# Exploring a nanobody's interface with a phage head-tail adaptor

The target is a phage head-tail adaptor from Eubacteriales.

Target sequence: MDRSRELWLISQTWTQGEFGEMKQTTQGRRVFCDVGSVSASEYFEAAQVGIAPEYRVTMFAPDYQGEQIAQLDGVTYGIYRTYLGKNETIELYLERKSGVTYGAE

Starting nanobody, numbered sequentially along its chain: EVQLLESGGGEVQPGGSLRLSCAASGFTVSDVAMSWYRQAPGKQREWVSYINSEGKTLYAESVKGRFTISRDNAKNTLYLQMSSLRAEDTAVYYCAKFNYGGGGYRPNGVAAVWGQGTLVTVKP

Every structure and outcome here is a computed prediction, not a measurement.

## Round 1: Position 105

Does the nanobody hold the target more tightly with Y to R at position 105, in CDR3?

Result: Seemingly not; its predicted grip loosens. The tyrosine hydrogen-bonds to target E42 and rests against A46, V49, I51, Y80 and R81. Arginine gives no reliable binding arrangement, perhaps because this partly hydrophobic patch prefers a ring. The starting design remains the reference, the best design so far.

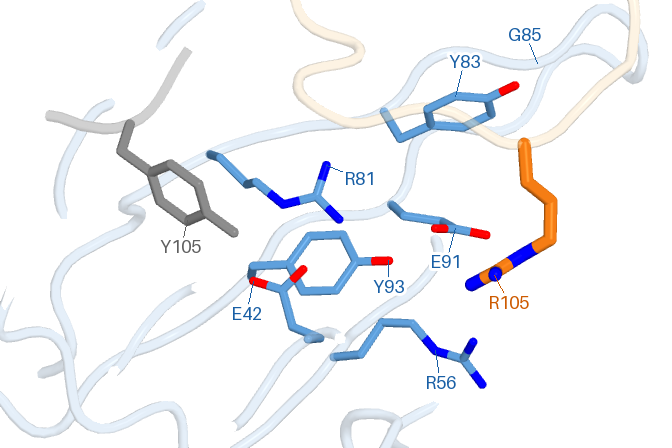
Y to R at position 105, overlaid on the reference pose, with the old side chain gray, the new one orange and target residues, including E42, R81 and Y83, blue. Each close-up shows one of several predicted models, with close polar atoms joined by dashes; the discussion ignores those that don't recur across predictions.

## Round 2: Position 50

Does Y to K at position 50, in CDR2, damage binding?

Result: It does; predicted binding suffers badly, and the replacement is dropped. The tyrosine lies against target P62 and E88. Lysine could in principle pair with E88, yet the variant cannot be placed with confidence. A ring stacked against proline may matter more than an opposite charge.

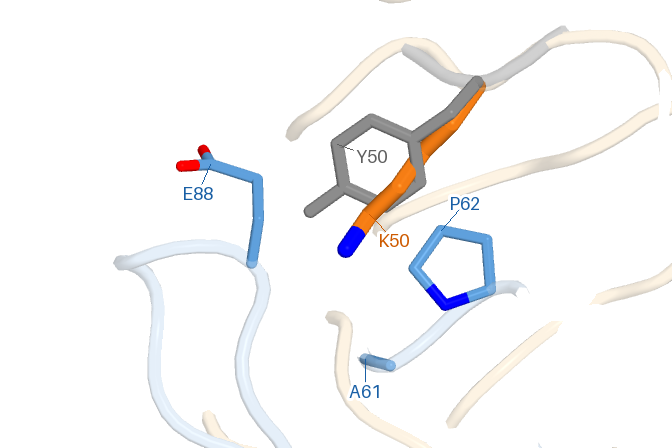
Y to K at position 50, overlaid on the reference pose, with target A61, P62 and E88.

## Round 3: Position 52

Is complex formation favoured or disfavoured by N to P at position 52, in CDR2?

Result: Favoured, in the prediction, and this variant becomes the reference. Proline gives up the hydrogen bond to target E88 and makes no lasting contact. Binder K56 also loses its packing and salt bridge with E88, while binder R45 gains a hydrogen bond to target Q65. Proline may stiffen the loop usefully, but the contacts alone do not explain the gain.

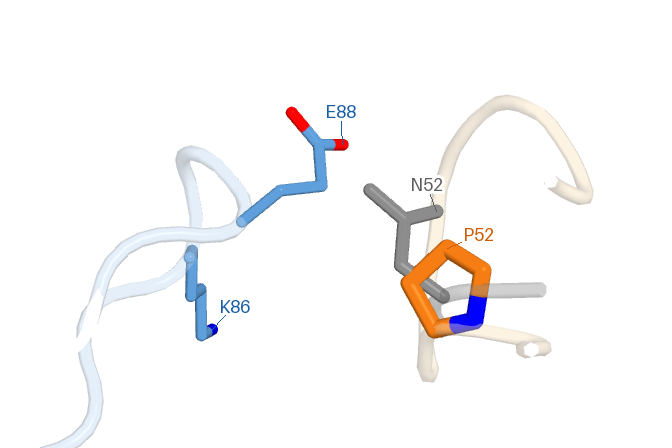
N to P at position 52, with target K86 and E88.

## Round 4: Positions 106 and 109

Does the nanobody hold on more tightly with R to E at position 106 and G to T at position 109, both in CDR3?

Result: Seemingly not; its modelled grip loosens sharply, so the reference stands. Binder R106 touches target I51 and Y80, bonds to the Y80 backbone and forms a salt bridge with E95. The binder's G109 backbone bonds to target T82. The variant has no dependable pose. Glutamate may repel E95, or threonine may strain the loop.

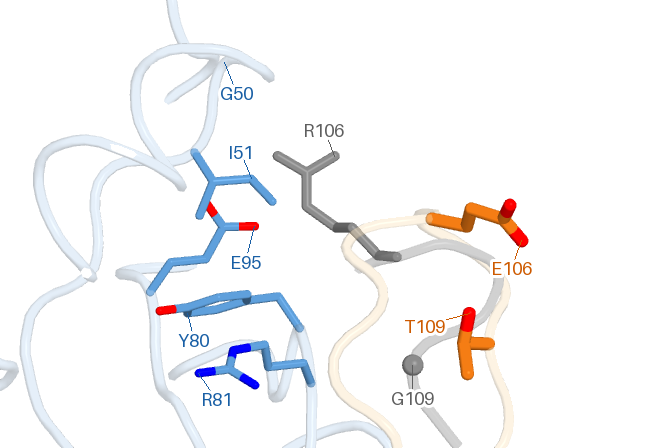
R to E at position 106 and G to T at position 109, with target I51, Y80 and E95.

## Round 5: Position 98

Does F to A at position 98, in CDR3, harm binding?

Result: It does; computed binding suffers greatly, and phenylalanine stays. The ring only grazes target Y64 and L84, so its contacts hardly explain why alanine leaves no convincing complex. Bulk here may fill space or support the loop.

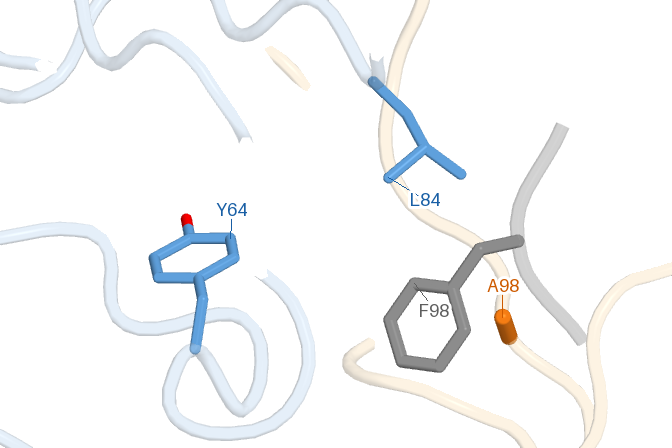
F to A at position 98, with target Y64 and L84.

## Round 6: Position 110

Is complex formation favoured or disfavoured by V to N at position 110, in CDR3?

Result: Neither; predicted formation is about the same, and the reference is kept. Valine brushes target Y64, G66 and Q68, whereas asparagine brushes T82 and L84. Binder G109 loses its backbone hydrogen bond to target T82 at little apparent cost. Such light contact may explain the tolerance for a polar side chain.

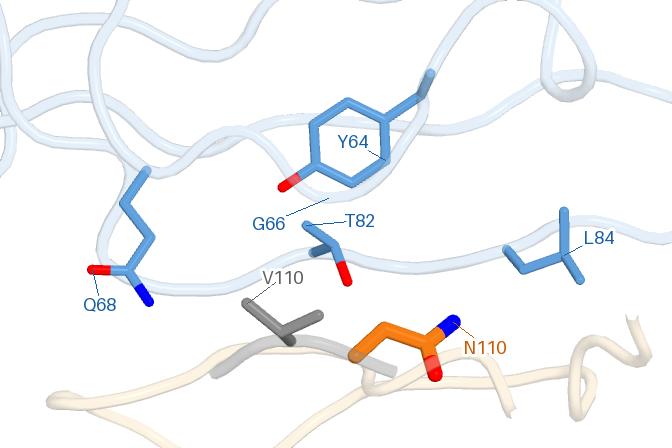
V to N at position 110, with target Y64, Q68, T82 and L84.

## Round 7: Positions 100 and 105

Do Y to D at position 100 and Y to F at position 105, both in CDR3, tighten the nanobody's hold?

Result: Seemingly not; the predicted hold is far weaker, and neither is kept. Binder Y100 covers target L84, G85 and K86, while binder Y105 meets the patch around target V49 and Y80. The variant's placement is uncertain. Phenylalanine preserves the ring, making aspartate the likelier culprit, though the pair cannot be separated.

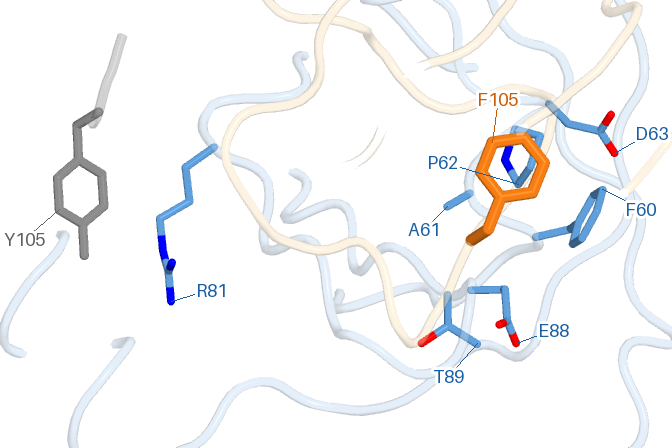
Y to F at position 105, overlaid on the reference pose, with target F60, P62, R81 and E88.

## Round 8: Positions 101 and 102

Do G to A at position 101 and G to S at position 102, both in CDR3, damage binding?

Result: They do; modelled binding suffers severely, so both glycines stay. Binder G101 shares a backbone hydrogen bond with target L84, and binder G102 skims target R81, T82 and Y83. No trustworthy pose emerges for the variant. Together the replacements may alter the loop's shape, but the contacts leave the cause open.

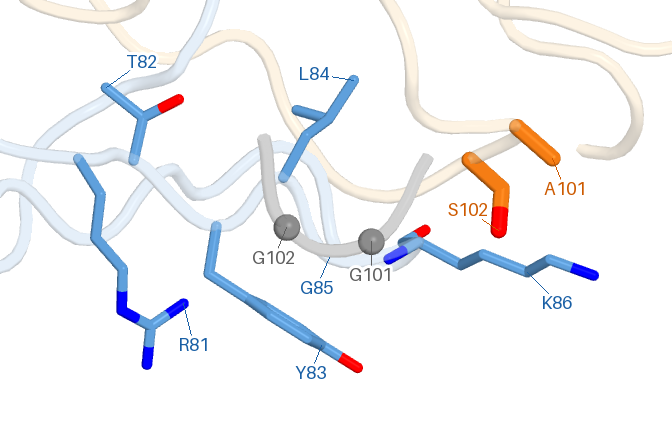
G to A at position 101 and G to S at position 102, overlaid on the reference pose, with target R81 through K86.

## Round 9: Position 98

Is complex formation favoured or disfavoured by F to R at position 98, in CDR3?

Result: Favoured, as computed, and arginine joins the reference. Where phenylalanine scarcely reaches target Y64 and L84, arginine settles against both and against I90. Its long, flexible side chain probably supplies packing, as no salt bridge appears. A need for reach would also fit the loss with alanine.

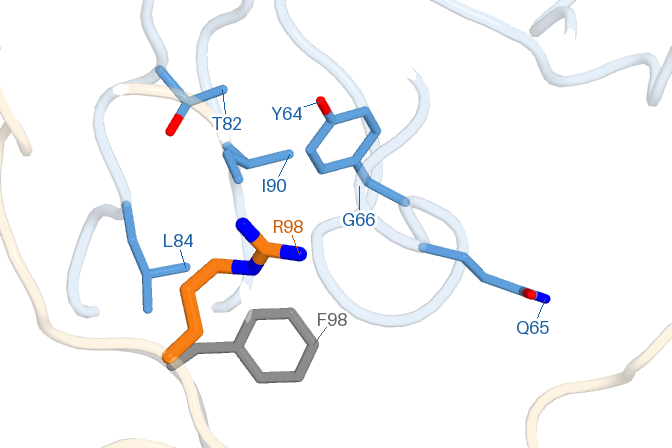
F to R at position 98, with target Y64, L84 and I90.

## Round 10: Positions 100 and 106

Does the nanobody grip more tightly with Y to P at position 100 and R to G at position 106, both in CDR3?

Result: Seemingly not; its expected grip loosens drastically, and the reference stands. The replacements remove the ring on target L84, G85 and K86 and the side chain that meets I51, Y80 and E95. The complex becomes poorly defined. Lost packing or altered backbone flexibility probably outweighs any relief from removing a positive charge near target K97.

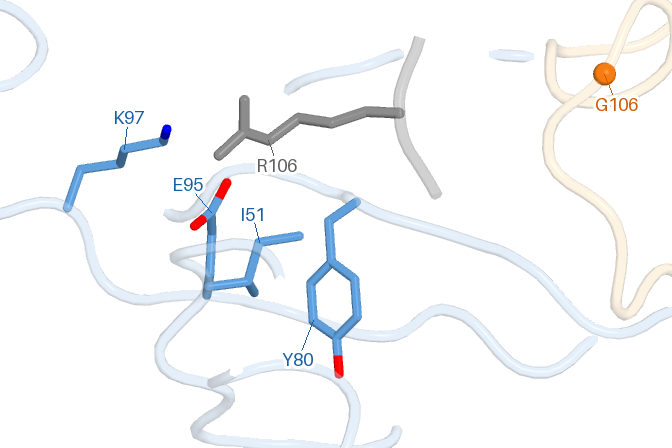
R to G at position 106, overlaid on the reference pose, with target I51, Y80, E95 and K97.

## Round 11: Positions 103 and 104

Do G to A at position 103 and G to D at position 104, both in CDR3, impair binding?

Result: They do; predicted binding suffers heavily, and both are discarded. Position 103 loses a faint contact with target T82, while position 104 still skims target Y80 and R81. Further along, binder R106 loses its backbone bond to target Y80, and binder V110 its packing against T82. This suggests that one or both glycines help position the rest of the loop.

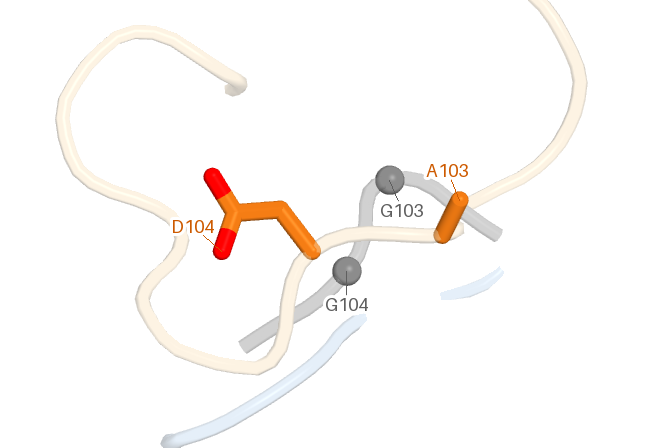
G to A at position 103 and G to D at position 104, with no target residue near enough to draw.

## Round 12: Positions 35 and 112

Is complex formation favoured or disfavoured by S to T at position 35, in CDR1, with A to I at position 112, in CDR3?

Result: Favoured, by prediction, and both enter the reference. Neither old residue makes steady contact. Threonine now grazes target P62, isoleucine nestles against Y64, Q65 and G66, and binder Y37 gains a hydrogen bond to the target's Y64 backbone. The added bulk plausibly fills gaps, though neither replacement can take sole credit.

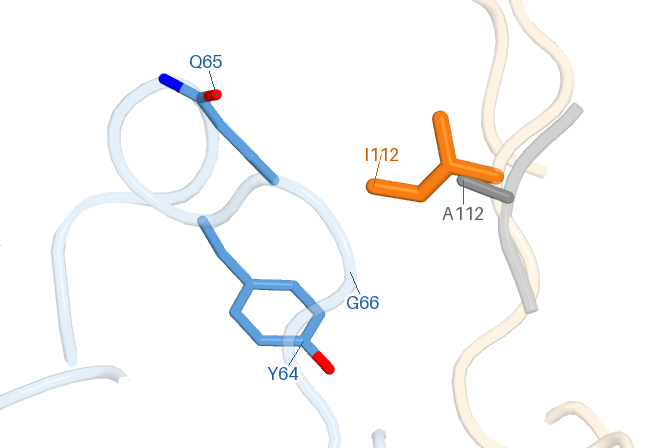
A to I at position 112, with target Y64, Q65 and G66.

## Round 13: Positions 100 and 101

Do Y to Q at position 100 and G to W at position 101, both in CDR3, give a tighter hold?

Result: Seemingly not; the modelled grip stays similar, and the reference is unchanged. Tyrosine's packing against target L84 through K86 gives way to glutamine against Y83 and tryptophan against R81 and Y83. Glutamine takes over the backbone bond to L84. Binder G102 and G104 gain backbone bonds to target T82 and Y80, respectively, while binder R106 loses its bond to Y80 and binder R98 and Y105 shed some packing. Gains and losses appear to cancel.

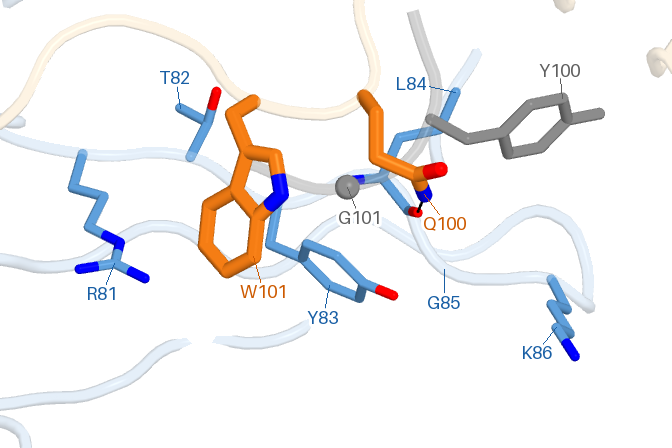
Y to Q at position 100 and G to W at position 101, with target R81 through K86.

## Round 14: Position 102

Does G to V at position 102, in CDR3, damage binding?

Result: It doesn't; predicted binding is stable, though valine is not carried forward. Glycine lightly touches target T82 and Y83, whereas valine sits against R81 and Y83. There seems to be room for a side chain, but extra contact need not bring a gain.

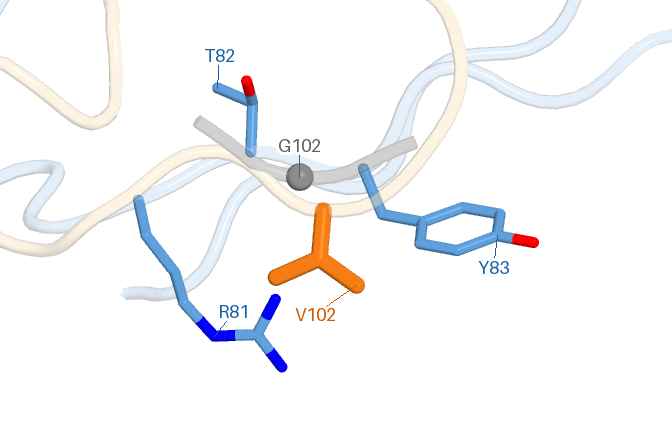
G to V at position 102, with target R81, T82 and Y83.

## Round 15: Position 106

Is complex formation favoured or disfavoured by R to Y at position 106, in CDR3?

Result: Neither; computed formation is essentially unaffected, so arginine stays. Tyrosine keeps the packing and backbone bond with target Y80 and adds Q68, but gives up I51 and the E95 salt bridge. Binder Y105 also loses its packing against target A46. The salt bridge thus looks dispensable when another large side chain covers Y80.

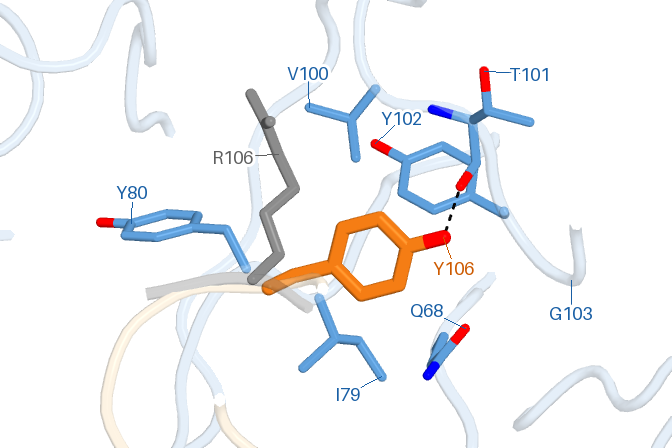
R to Y at position 106, with target Q68, I79 and Y80.

## Round 16: Positions 50 and 100

Does the nanobody hold on more tightly with Y to V at position 50, in CDR2, and Y to E at position 100, in CDR3?

Result: Seemingly not; its predicted grip loosens greatly, and neither is kept. Valine retains target P62 but not E88, while glutamate only brushes L84 and G85 and misses K86. Binder R98 gains contact with target A61, but binder G109 loses a backbone bond to target T82. Losing the broad surface of either ring could be responsible.

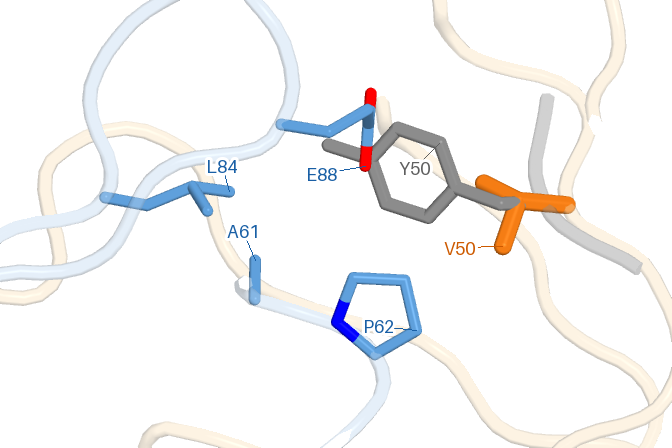
Y to V at position 50, with target A61, P62, L84 and E88.

## The final design

The best design is the reference from round 12, predicted to bind far better than the start. It carries S to T at position 35, N to P at position 52, F to R at position 98 and A to I at position 112.

Final sequence: EVQLLESGGGEVQPGGSLRLSCAASGFTVSDVAMTWYRQAPGKQREWVSYIPSEGKTLYAESVKGRFTISRDNAKNTLYLQMSSLRAEDTAVYYCAKRNYGGGGYRPNGVAIVWGQGTLVTVKP

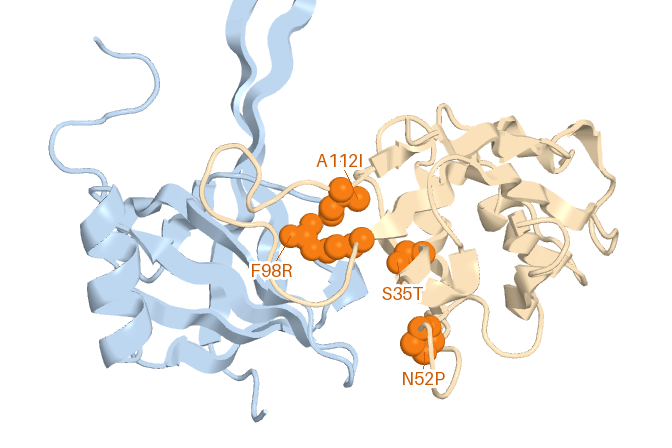
The final complex, with the target pale blue, the binder pale orange and side chains that differ from the start as orange spheres.

## What this target wants from a binder

The predictions favour a CDR3 that hydrogen-bonds to the backbone of target Y80, T82 and L84, here through binder positions 106, 109 and 101. Around these, they favour tyrosine at 105, a long side chain such as arginine at 98, and arginine or tyrosine at 106. Tyrosine suits position 100, although glutamine serves alongside tryptophan at 101.

Near target F60 through G66, binder Y37, R45, W47, Y50, L58 and W114 carry much of the modelled contact. The predictions also favour proline at 52, and threonine at 35 together with isoleucine at 112.

They disfavour lysine at 50, alanine at 98 and arginine at 105. On the evidence of paired replacements only, they also argue against acidic residues at 100 or 106 and against disturbing the glycines at 103 and 104.